# Nanobody designs against SpoVG

Target, the putative bacterial septation protein SpoVG: MEITEIRIHLRNEERLKAFATVTFDNTFVVHNMKIVNGNKGLIVCMPSRKIKDGTYKDIAHPITNEFRSKLENAVIKEYEKALKEQGSSAAAQKK

Starting binder, a 114-residue nanobody: QVQLVESGGGLVQVGGSLRLSCVVSGSIYYPSRMGWYRQAPGKRREMVADIYYDYLANYAGSVKGRFTISRDNAKKTSYLQMNNVKPEDTGVYYCRLLYYDDYWGQGTQVTVSS

This is the structural model for those sequences.
Amino acid sequence: MEITEIRIHLRNEERLKAFATVTFDNTFVVHNMKIVNGNKGLIVCMPSRKIKDGTYKDIAHPITNEFRSKLENAVIKEYEKALKEQGSSAAAQKK
Amino acid sequence: QVQLVESGGGLVQVGGSLRLSCVVSGSIYYPSRMGWYRQAPGKRREMVADIYYDYLANYAGSVKGRFTISRDNAKKTSYLQMNNVKPEDTGVYYCRLLYYDDYWGQGTQVTVSS
Repeated sequence: MEITEIRIHLRNEERLKAFATVTFDNTFVVHNMKIVNGNKGLIVCMPSRKIKDGTYKDIAHPITNEFRSKLENAVIKEYEKALKEQGSSAAAQKK
Repeated sequence: QVQLVESGGGLVQVGGSLRLSCVVSGSIYYPSRMGWYRQAPGKRREMVADIYYDYLANYAGSVKGRFTISRDNAKKTSYLQMNNVKPEDTGVYYCRLLYYDDYWGQGTQVTVSS
């Protein structure tokens, strides 16, 4: 399974840094991943929904450590790129 | 398969402190939520605390300011620090993991004595 596109939507808040939309194999998209400043650095949060007892369950997520790391590293790398482009007038560098 | 094992329960005096641990075993990685629930004799099981990833914690009103939930994702462990315990905190404490399925531990008894 290949990560084929990552779109970053910056929020630049203290905790919530950005949303991410990730496309796999050019065929499947997952929306509403989040880049969050956790207590030990940046983390990538999976989309979730509230269930009947008031808790939240991830609705899309990796099931292996290898893919979780690949996904997180790729999303964070794309976030850092987007942050740099914002600082250098990202609108002028827009694809 | 996923299993949850609680530890750290026991007898504690009113006003005392106790730290519960829940170790998750099996092939899981980075669940979004881990929680602690408790059940007193003759009562329904109730939420005590939960934590979203490592940063957003929620507490029952009855324990807010006294209990602290935390987690160590590298150790696959959730902790419940119980401070200034009261008699109404007596019960069986269960950890919960909402991942593929809804997983519960077998529980650890906490008994608050005067």

Numbering runs sequentially along each chain rather than by an antibody scheme. At the start, the binder's CDR1 meets target Asp58 and the helical residues Asn65 and Arg68. CDR2 lies against a strand bearing target Ile43 and Cys45, while CDR3 reaches target Ile51, Lys57 and His61.

All structures and outcomes here are computed, not measured in an assay. Each trial alters the reference, the best design so far, and swaps carry forward only when the variant replaces it.

Trial 1. Tyr55→Asn replaces a CDR2 ring that rests on target Arg15, Val36 and Ile43. The variant is predicted to be a far worse binder than the reference. It has no reliable placement on the target, probably because a short amide cannot cover this largely nonpolar patch.

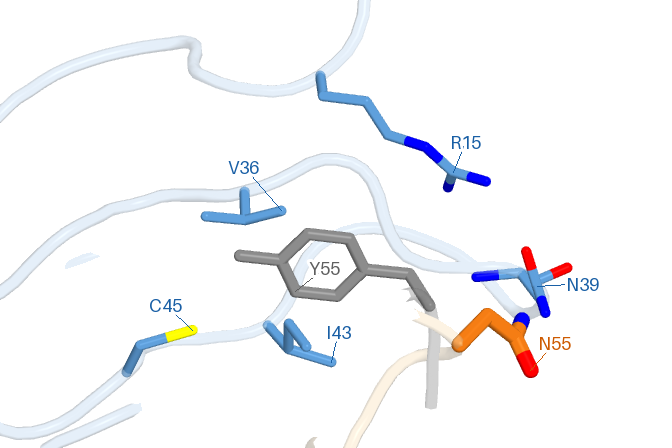
Tyr55→Asn overlaid near target Arg15, Val36 and Ile43, with the old side chain gray, the new one orange and target residues blue. In every panel, a dashed line is a polar contact in that particular model; the text follows the consensus of the predictions, so the two can differ.

Trial 2. Tyr29→His and Ser32→Asp alter CDR1, where the tyrosine leans on target Asn65 and the serine hydrogen-bonds to target Asp58. Together they make the modelled binder stick less tightly. Its position becomes uncertain. Repulsion between the two aspartates is plausible, though neither swap is tested alone.

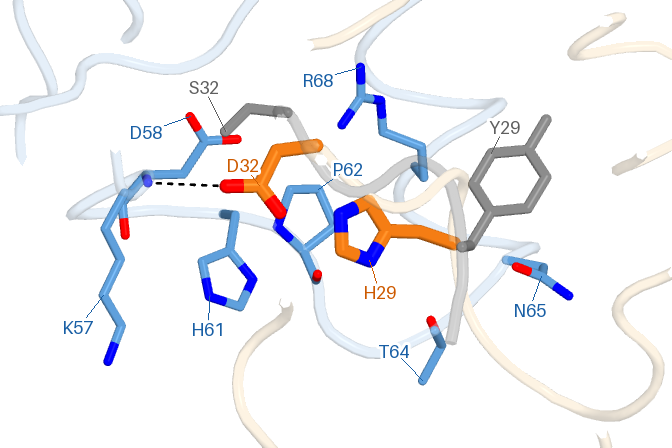
Tyr29→His and Ser32→Asp near target Asp58 and Asn65.

Trial 3. Leu98→Glu charges a CDR3 position that touches target Ile51 and Lys57. The predicted complex is about as tight as the reference's. The glutamate forms a salt bridge with Lys57 but leaves Ile51, and binder Arg96 loses its salt bridge to target Asp53. Gains and losses appear to cancel.

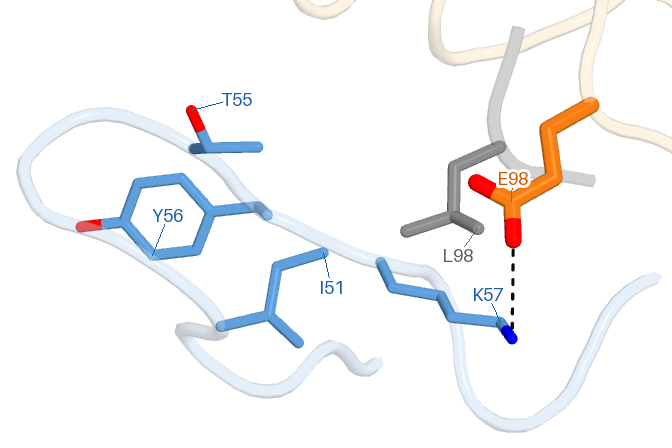
Leu98→Glu beside target Ile51 and Lys57.

Trial 4. Tyr29→Leu and Arg33→Glu change CDR1 residues that contact target Asn65 and Tyr56, respectively. Predicted affinity declines from the reference. No dependable arrangement emerges, so contacts cannot show whether the lost ring or the reversed charge matters more.

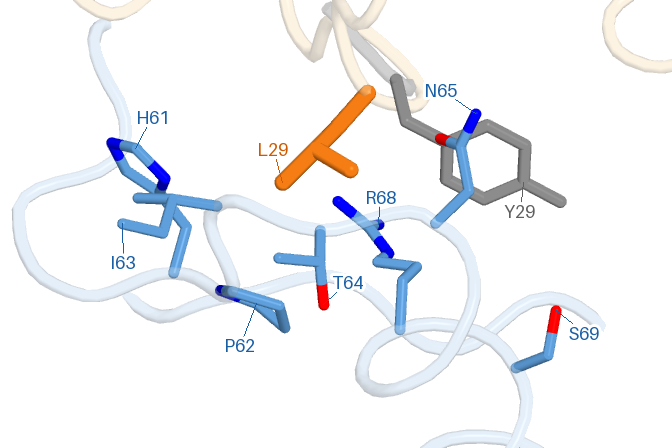
Tyr29→Leu near target Thr64, Asn65 and Arg68.

Trial 5. Arg33→Met removes the charge from the CDR1 side chain lying against target Tyr56. The swap seems not to matter for computed binding. Methionine keeps that contact and adds target Thr55, suggesting that a long, flexible chain suffices here without a positive charge.

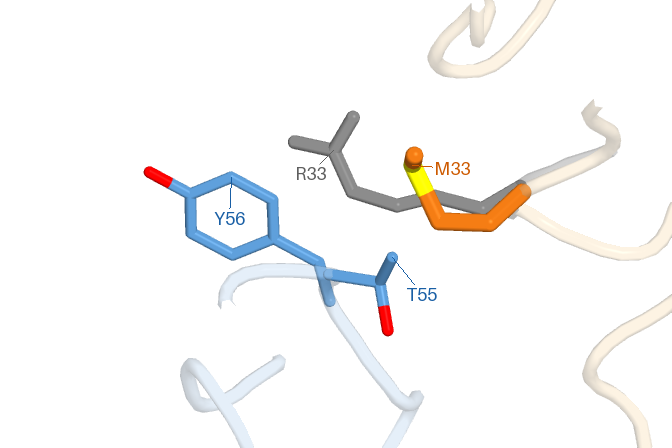
Arg33→Met beside target Thr55 and Tyr56.

Trial 6. Tyr53→Leu is paired with Leu98→Glu. The CDR2 tyrosine covers target Ile43 and Cys45 and hydrogen-bonds to the target's Met46 backbone, while the CDR3 leucine touches target Ile51 and Lys57. With both in place, predicted binding is much weaker than for the reference. The binder finds no settled position. Since Leu98→Glu alone is neutral, the likelier cause is losing the tyrosine's ring and hydroxyl.

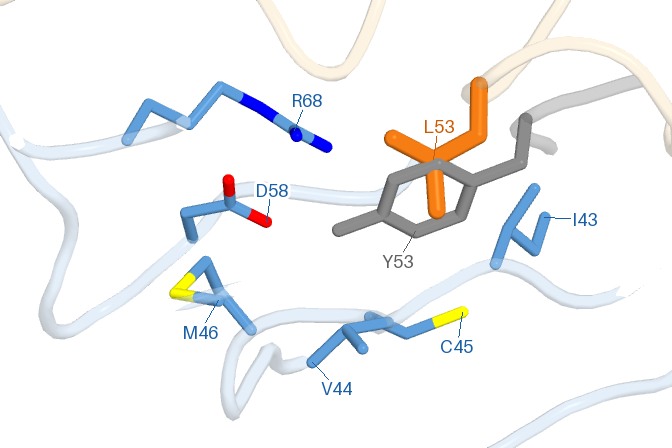
Tyr53→Leu near target Ile43, Cys45 and Met46.

Trial 7. Tyr29→Gln and Ser32→Asn put amides at the CDR1 positions facing target Asn65 and Asp58. The variant is predicted to be a far better binder and becomes the reference. The binder shifts on the target: Gln29 only grazes target Ile63, Asn32 keeps the hydrogen bond to Asp58, and binder Tyr30 gains target Thr64 and Asn65. Binder Tyr53 leaves target Ile43 and Cys45, both of which binder Tyr52 now touches. The new seating may explain the gain, but neither swap can be credited alone.

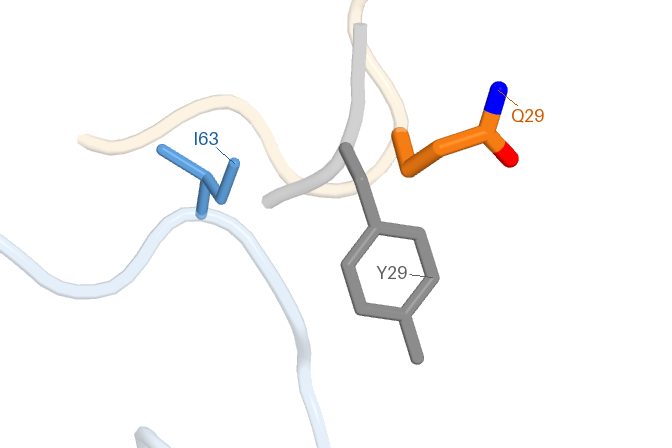
Tyr29→Gln near target Ile63, with the two binders superimposed.

Trial 8. Tyr30→Lys and Tyr99→Leu remove a CDR1 ring on target Thr64, Asn65 and Arg68 and a CDR3 ring on target His61 and Ile63. The pair makes the modelled binder stick far less tightly. No trustworthy placement results. Lysine may be repelled by Arg68, and leucine may fit His61 less well than a flat ring.

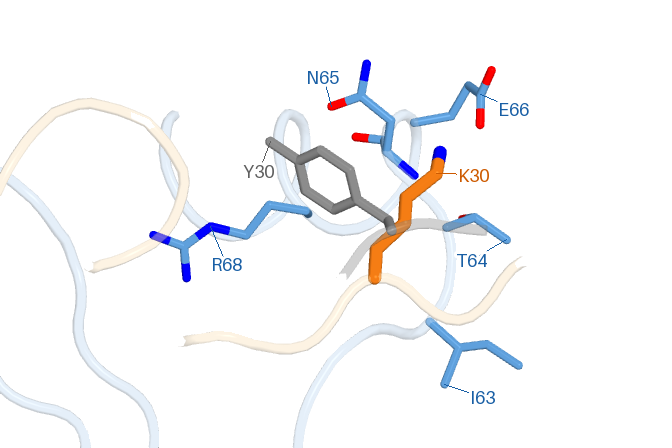
Tyr30→Lys overlaid near target Thr64, Asn65 and Arg68.

Trial 9. Tyr55→Met and Tyr99→His replace a CDR2 ring now on target Lys40 and Ile43 and the CDR3 ring on target His61 and Ile63. The predicted complex is looser than the reference's. Methionine keeps both neighbors and adds target Gly41, whereas histidine retains only His61. Binder Tyr30 also loses target Thr64. Reduced aromatic surface could be responsible, at either position.

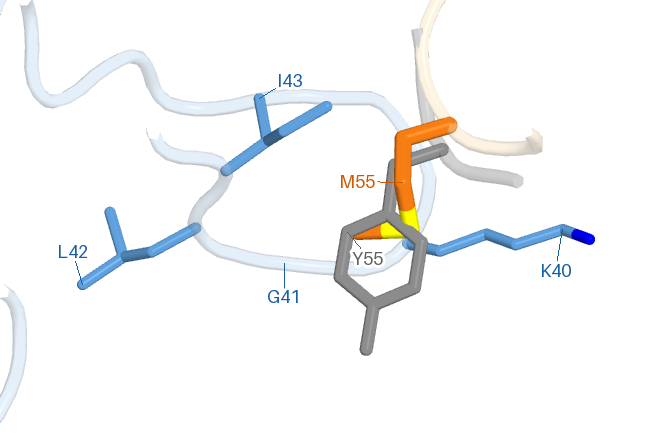
Tyr55→Met beside target Lys40, Gly41 and Ile43.

Trial 10. Tyr52→Ile changes a CDR2 residue that lies against target Ile43, Cys45 and Asp58 and hydrogen-bonds to Asp58 and the target's Met46 backbone. Predicted affinity falls sharply. The binder's placement is no longer clear. Isoleucine can make neither hydrogen bond, so the tyrosine probably anchors the loop through its hydroxyl as well as its ring.

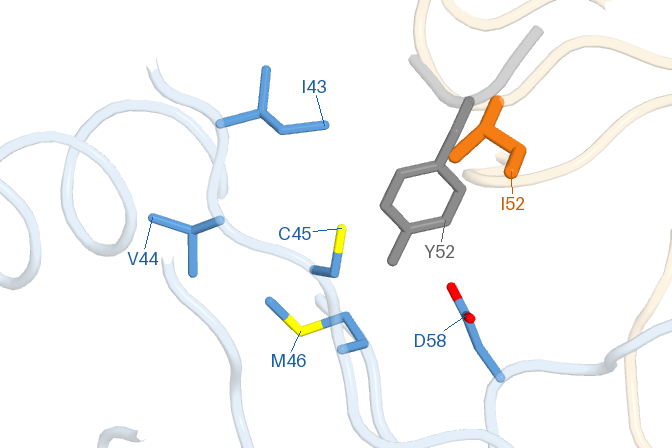
Tyr52→Ile near target Cys45, Met46 and Asp58.

Trial 11. Tyr30→Asp in CDR1 and Tyr53→Arg in CDR2 replace two rings that touch target Arg68, the first also reaching target Thr64 and Asn65. The pair seems to hurt computed binding. Binder Asp30 forms a salt bridge with Arg68 but gives up Thr64. Binder Arg53 pairs with target Glu72 yet sits close to Arg68, and that repulsion, along with lost packing, may outweigh both bridges.

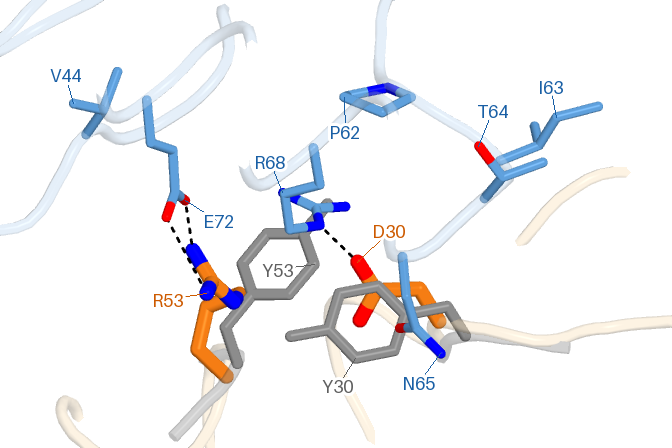
Tyr30→Asp and Tyr53→Arg near target Asn65, Arg68 and Glu72.

Trial 12. Leu56→Val shortens a CDR2 side chain that touches target Ile43. With valine in place, predicted binding is stronger, and the variant becomes the reference. Val56 hydrogen-bonds through its backbone to target Asn39, while both it and binder Tyr52 are clear of Ile43. The smaller side chain may let the backbone approach the target's loop.

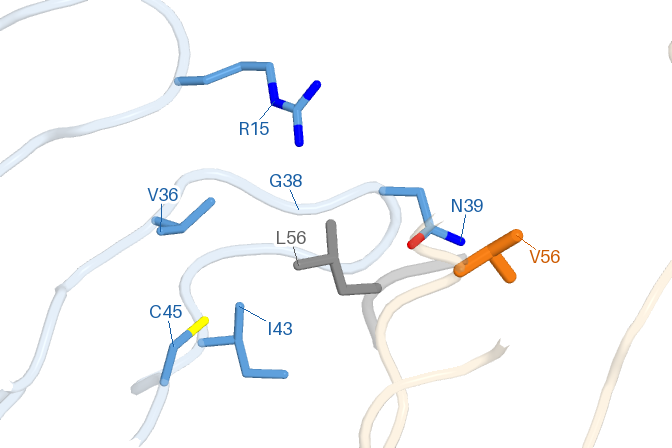
Leu56→Val near target Asn39 and Ile43.

Trial 13. Tyr99→Ile replaces the CDR3 ring resting on target His61. The variant is predicted to be a far worse binder than the reference. Isoleucine still touches His61 and CDR1 gains contacts with target Ile63, but binder Tyr52 loses its hydrogen bond and packing with target Asp58. Tyr99 may therefore help position the rest of the interface, consistent with the losses in variants carrying leucine or histidine here.

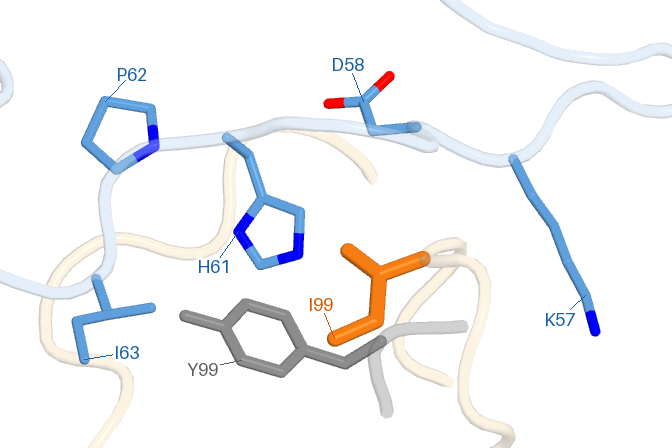
Tyr99→Ile near target Asp58, His61 and Ile63.

Trial 14. Asp54→Gly and Leu98→Met change a CDR2 residue that only brushes target Asn39, Lys40 and Ile43 and the CDR3 leucine on target Ile51 and Lys57. The two make the modelled binder stick much less tightly. No convincing complex forms. Glycine might make CDR2 too flexible, but the contacts do not settle the cause.

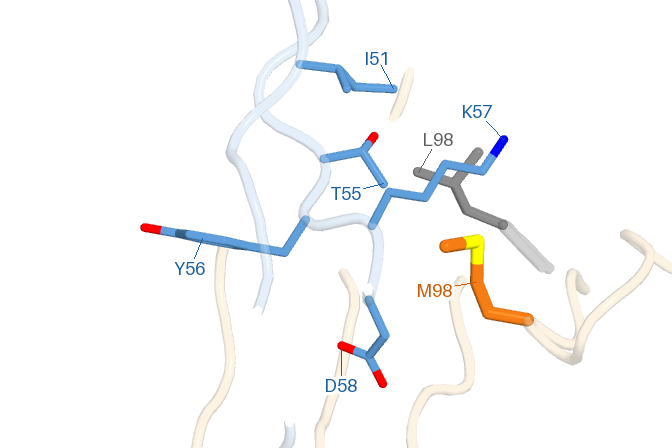
Leu98→Met near target Ile51 and Lys57.

Trial 15. Tyr30→Ser shrinks the CDR1 residue on target Thr64, Asn65 and Arg68, and Ala57→Asp changes a CDR2 position with no lasting target contact. The predicted complex is tighter, and this variant becomes the reference. Ser30 leaves Arg68, sits against target Ile63, Thr64 and Asn65, and hydrogen-bonds to Asn65. Binder Asp57 still has no steady partner. A close polar fit by serine is a plausible reason, though an indirect effect of the aspartate cannot be excluded.

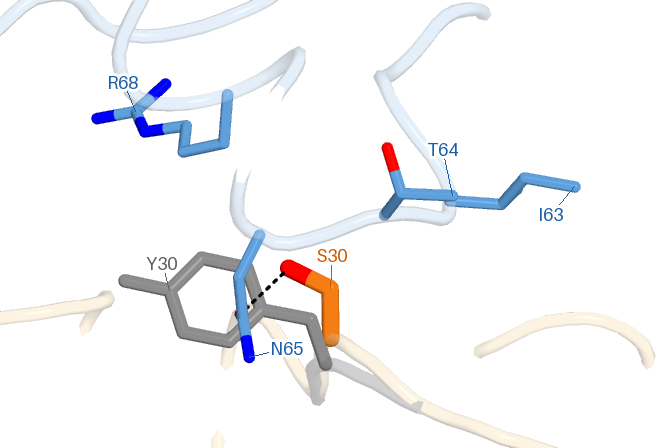
Tyr30→Ser beside target Ile63, Thr64 and Asn65.

Trial 16. Tyr52→Lys and Tyr53→Asp charge neighboring CDR2 positions. The first tyrosine touches target Cys45 and hydrogen-bonds to target Asp58 and the Met46 backbone, and the second rests on target Arg68. Predicted affinity drops steeply from the reference. The lysine scarcely reaches Cys45, the aspartate only skims target Val44 and Arg68, and neither forms a salt bridge. Nearby opposite charges apparently cannot replace the rings' packing and hydrogen bonds.

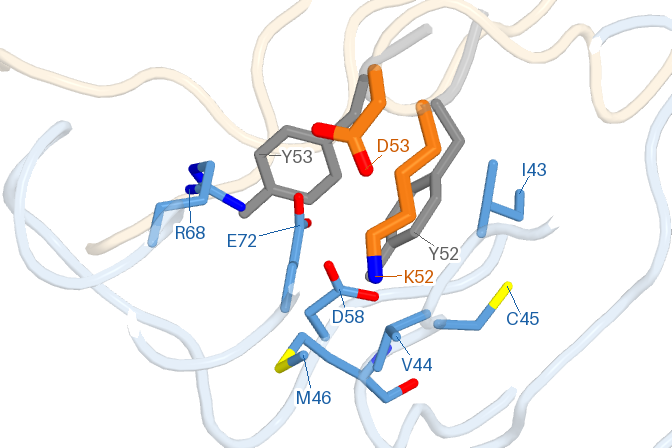
Tyr52→Lys and Tyr53→Asp near target Cys45, Asp58 and Arg68.

The best design overall comes from trial 15 and carries Tyr29→Gln, Tyr30→Ser, Ser32→Asn, Leu56→Val and Ala57→Asp. It is predicted to bind far better than the starting nanobody, with a confidently modelled interface.

Final sequence: QVQLVESGGGLVQVGGSLRLSCVVSGSIQSPNRMGWYRQAPGKRREMVADIYYDYVDNYAGSVKGRFTISRDNAKKTSYLQMNNVKPEDTGVYYCRLLYYDDYWGQGTQVTVSS

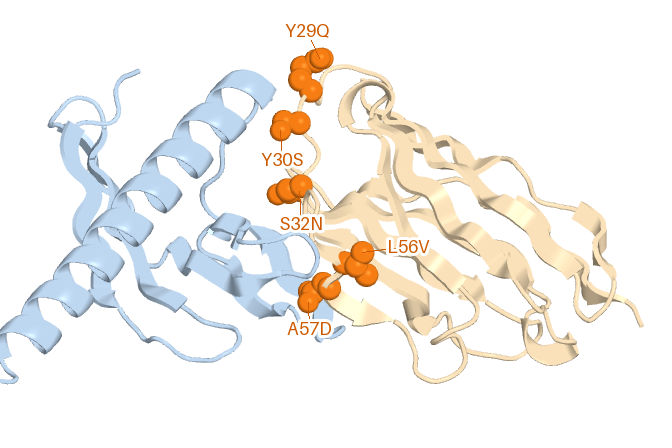
The whole final complex, with the target pale blue, the binder pale orange and side chains that differ from the start as orange spheres.

Against SpoVG, the predictions favor an aromatic core with neutral polar residues alongside. Binder Tyr52 bridges target Cys45, Met46 and Asp58, binder Tyr55 covers target Gly38 and Ile43, and binder Tyr99 meets target His61. Each suffers badly when swapped alone. Binder Tyr53, on target Arg68, also seems worth keeping, though it is only changed in pairs.

In CDR1, the favored set is Gln29 and Ser30 at target Asn65, with Asn32 hydrogen-bonded to target Asp58. In CDR2, valine is preferred to leucine at position 56. CDR3 completes the interface with Leu98 on target Ile51 and Lys57, Arg96 paired with target Asp53, and the Tyr100 backbone bonded to Lys57. Binder positions 33 and 98 tolerate methionine and glutamate, respectively, at least in the starting design.

The predictions argue against replacing the core tyrosines, trading their packing for charge pairs, or placing like charges beside target Asp58 or Arg68.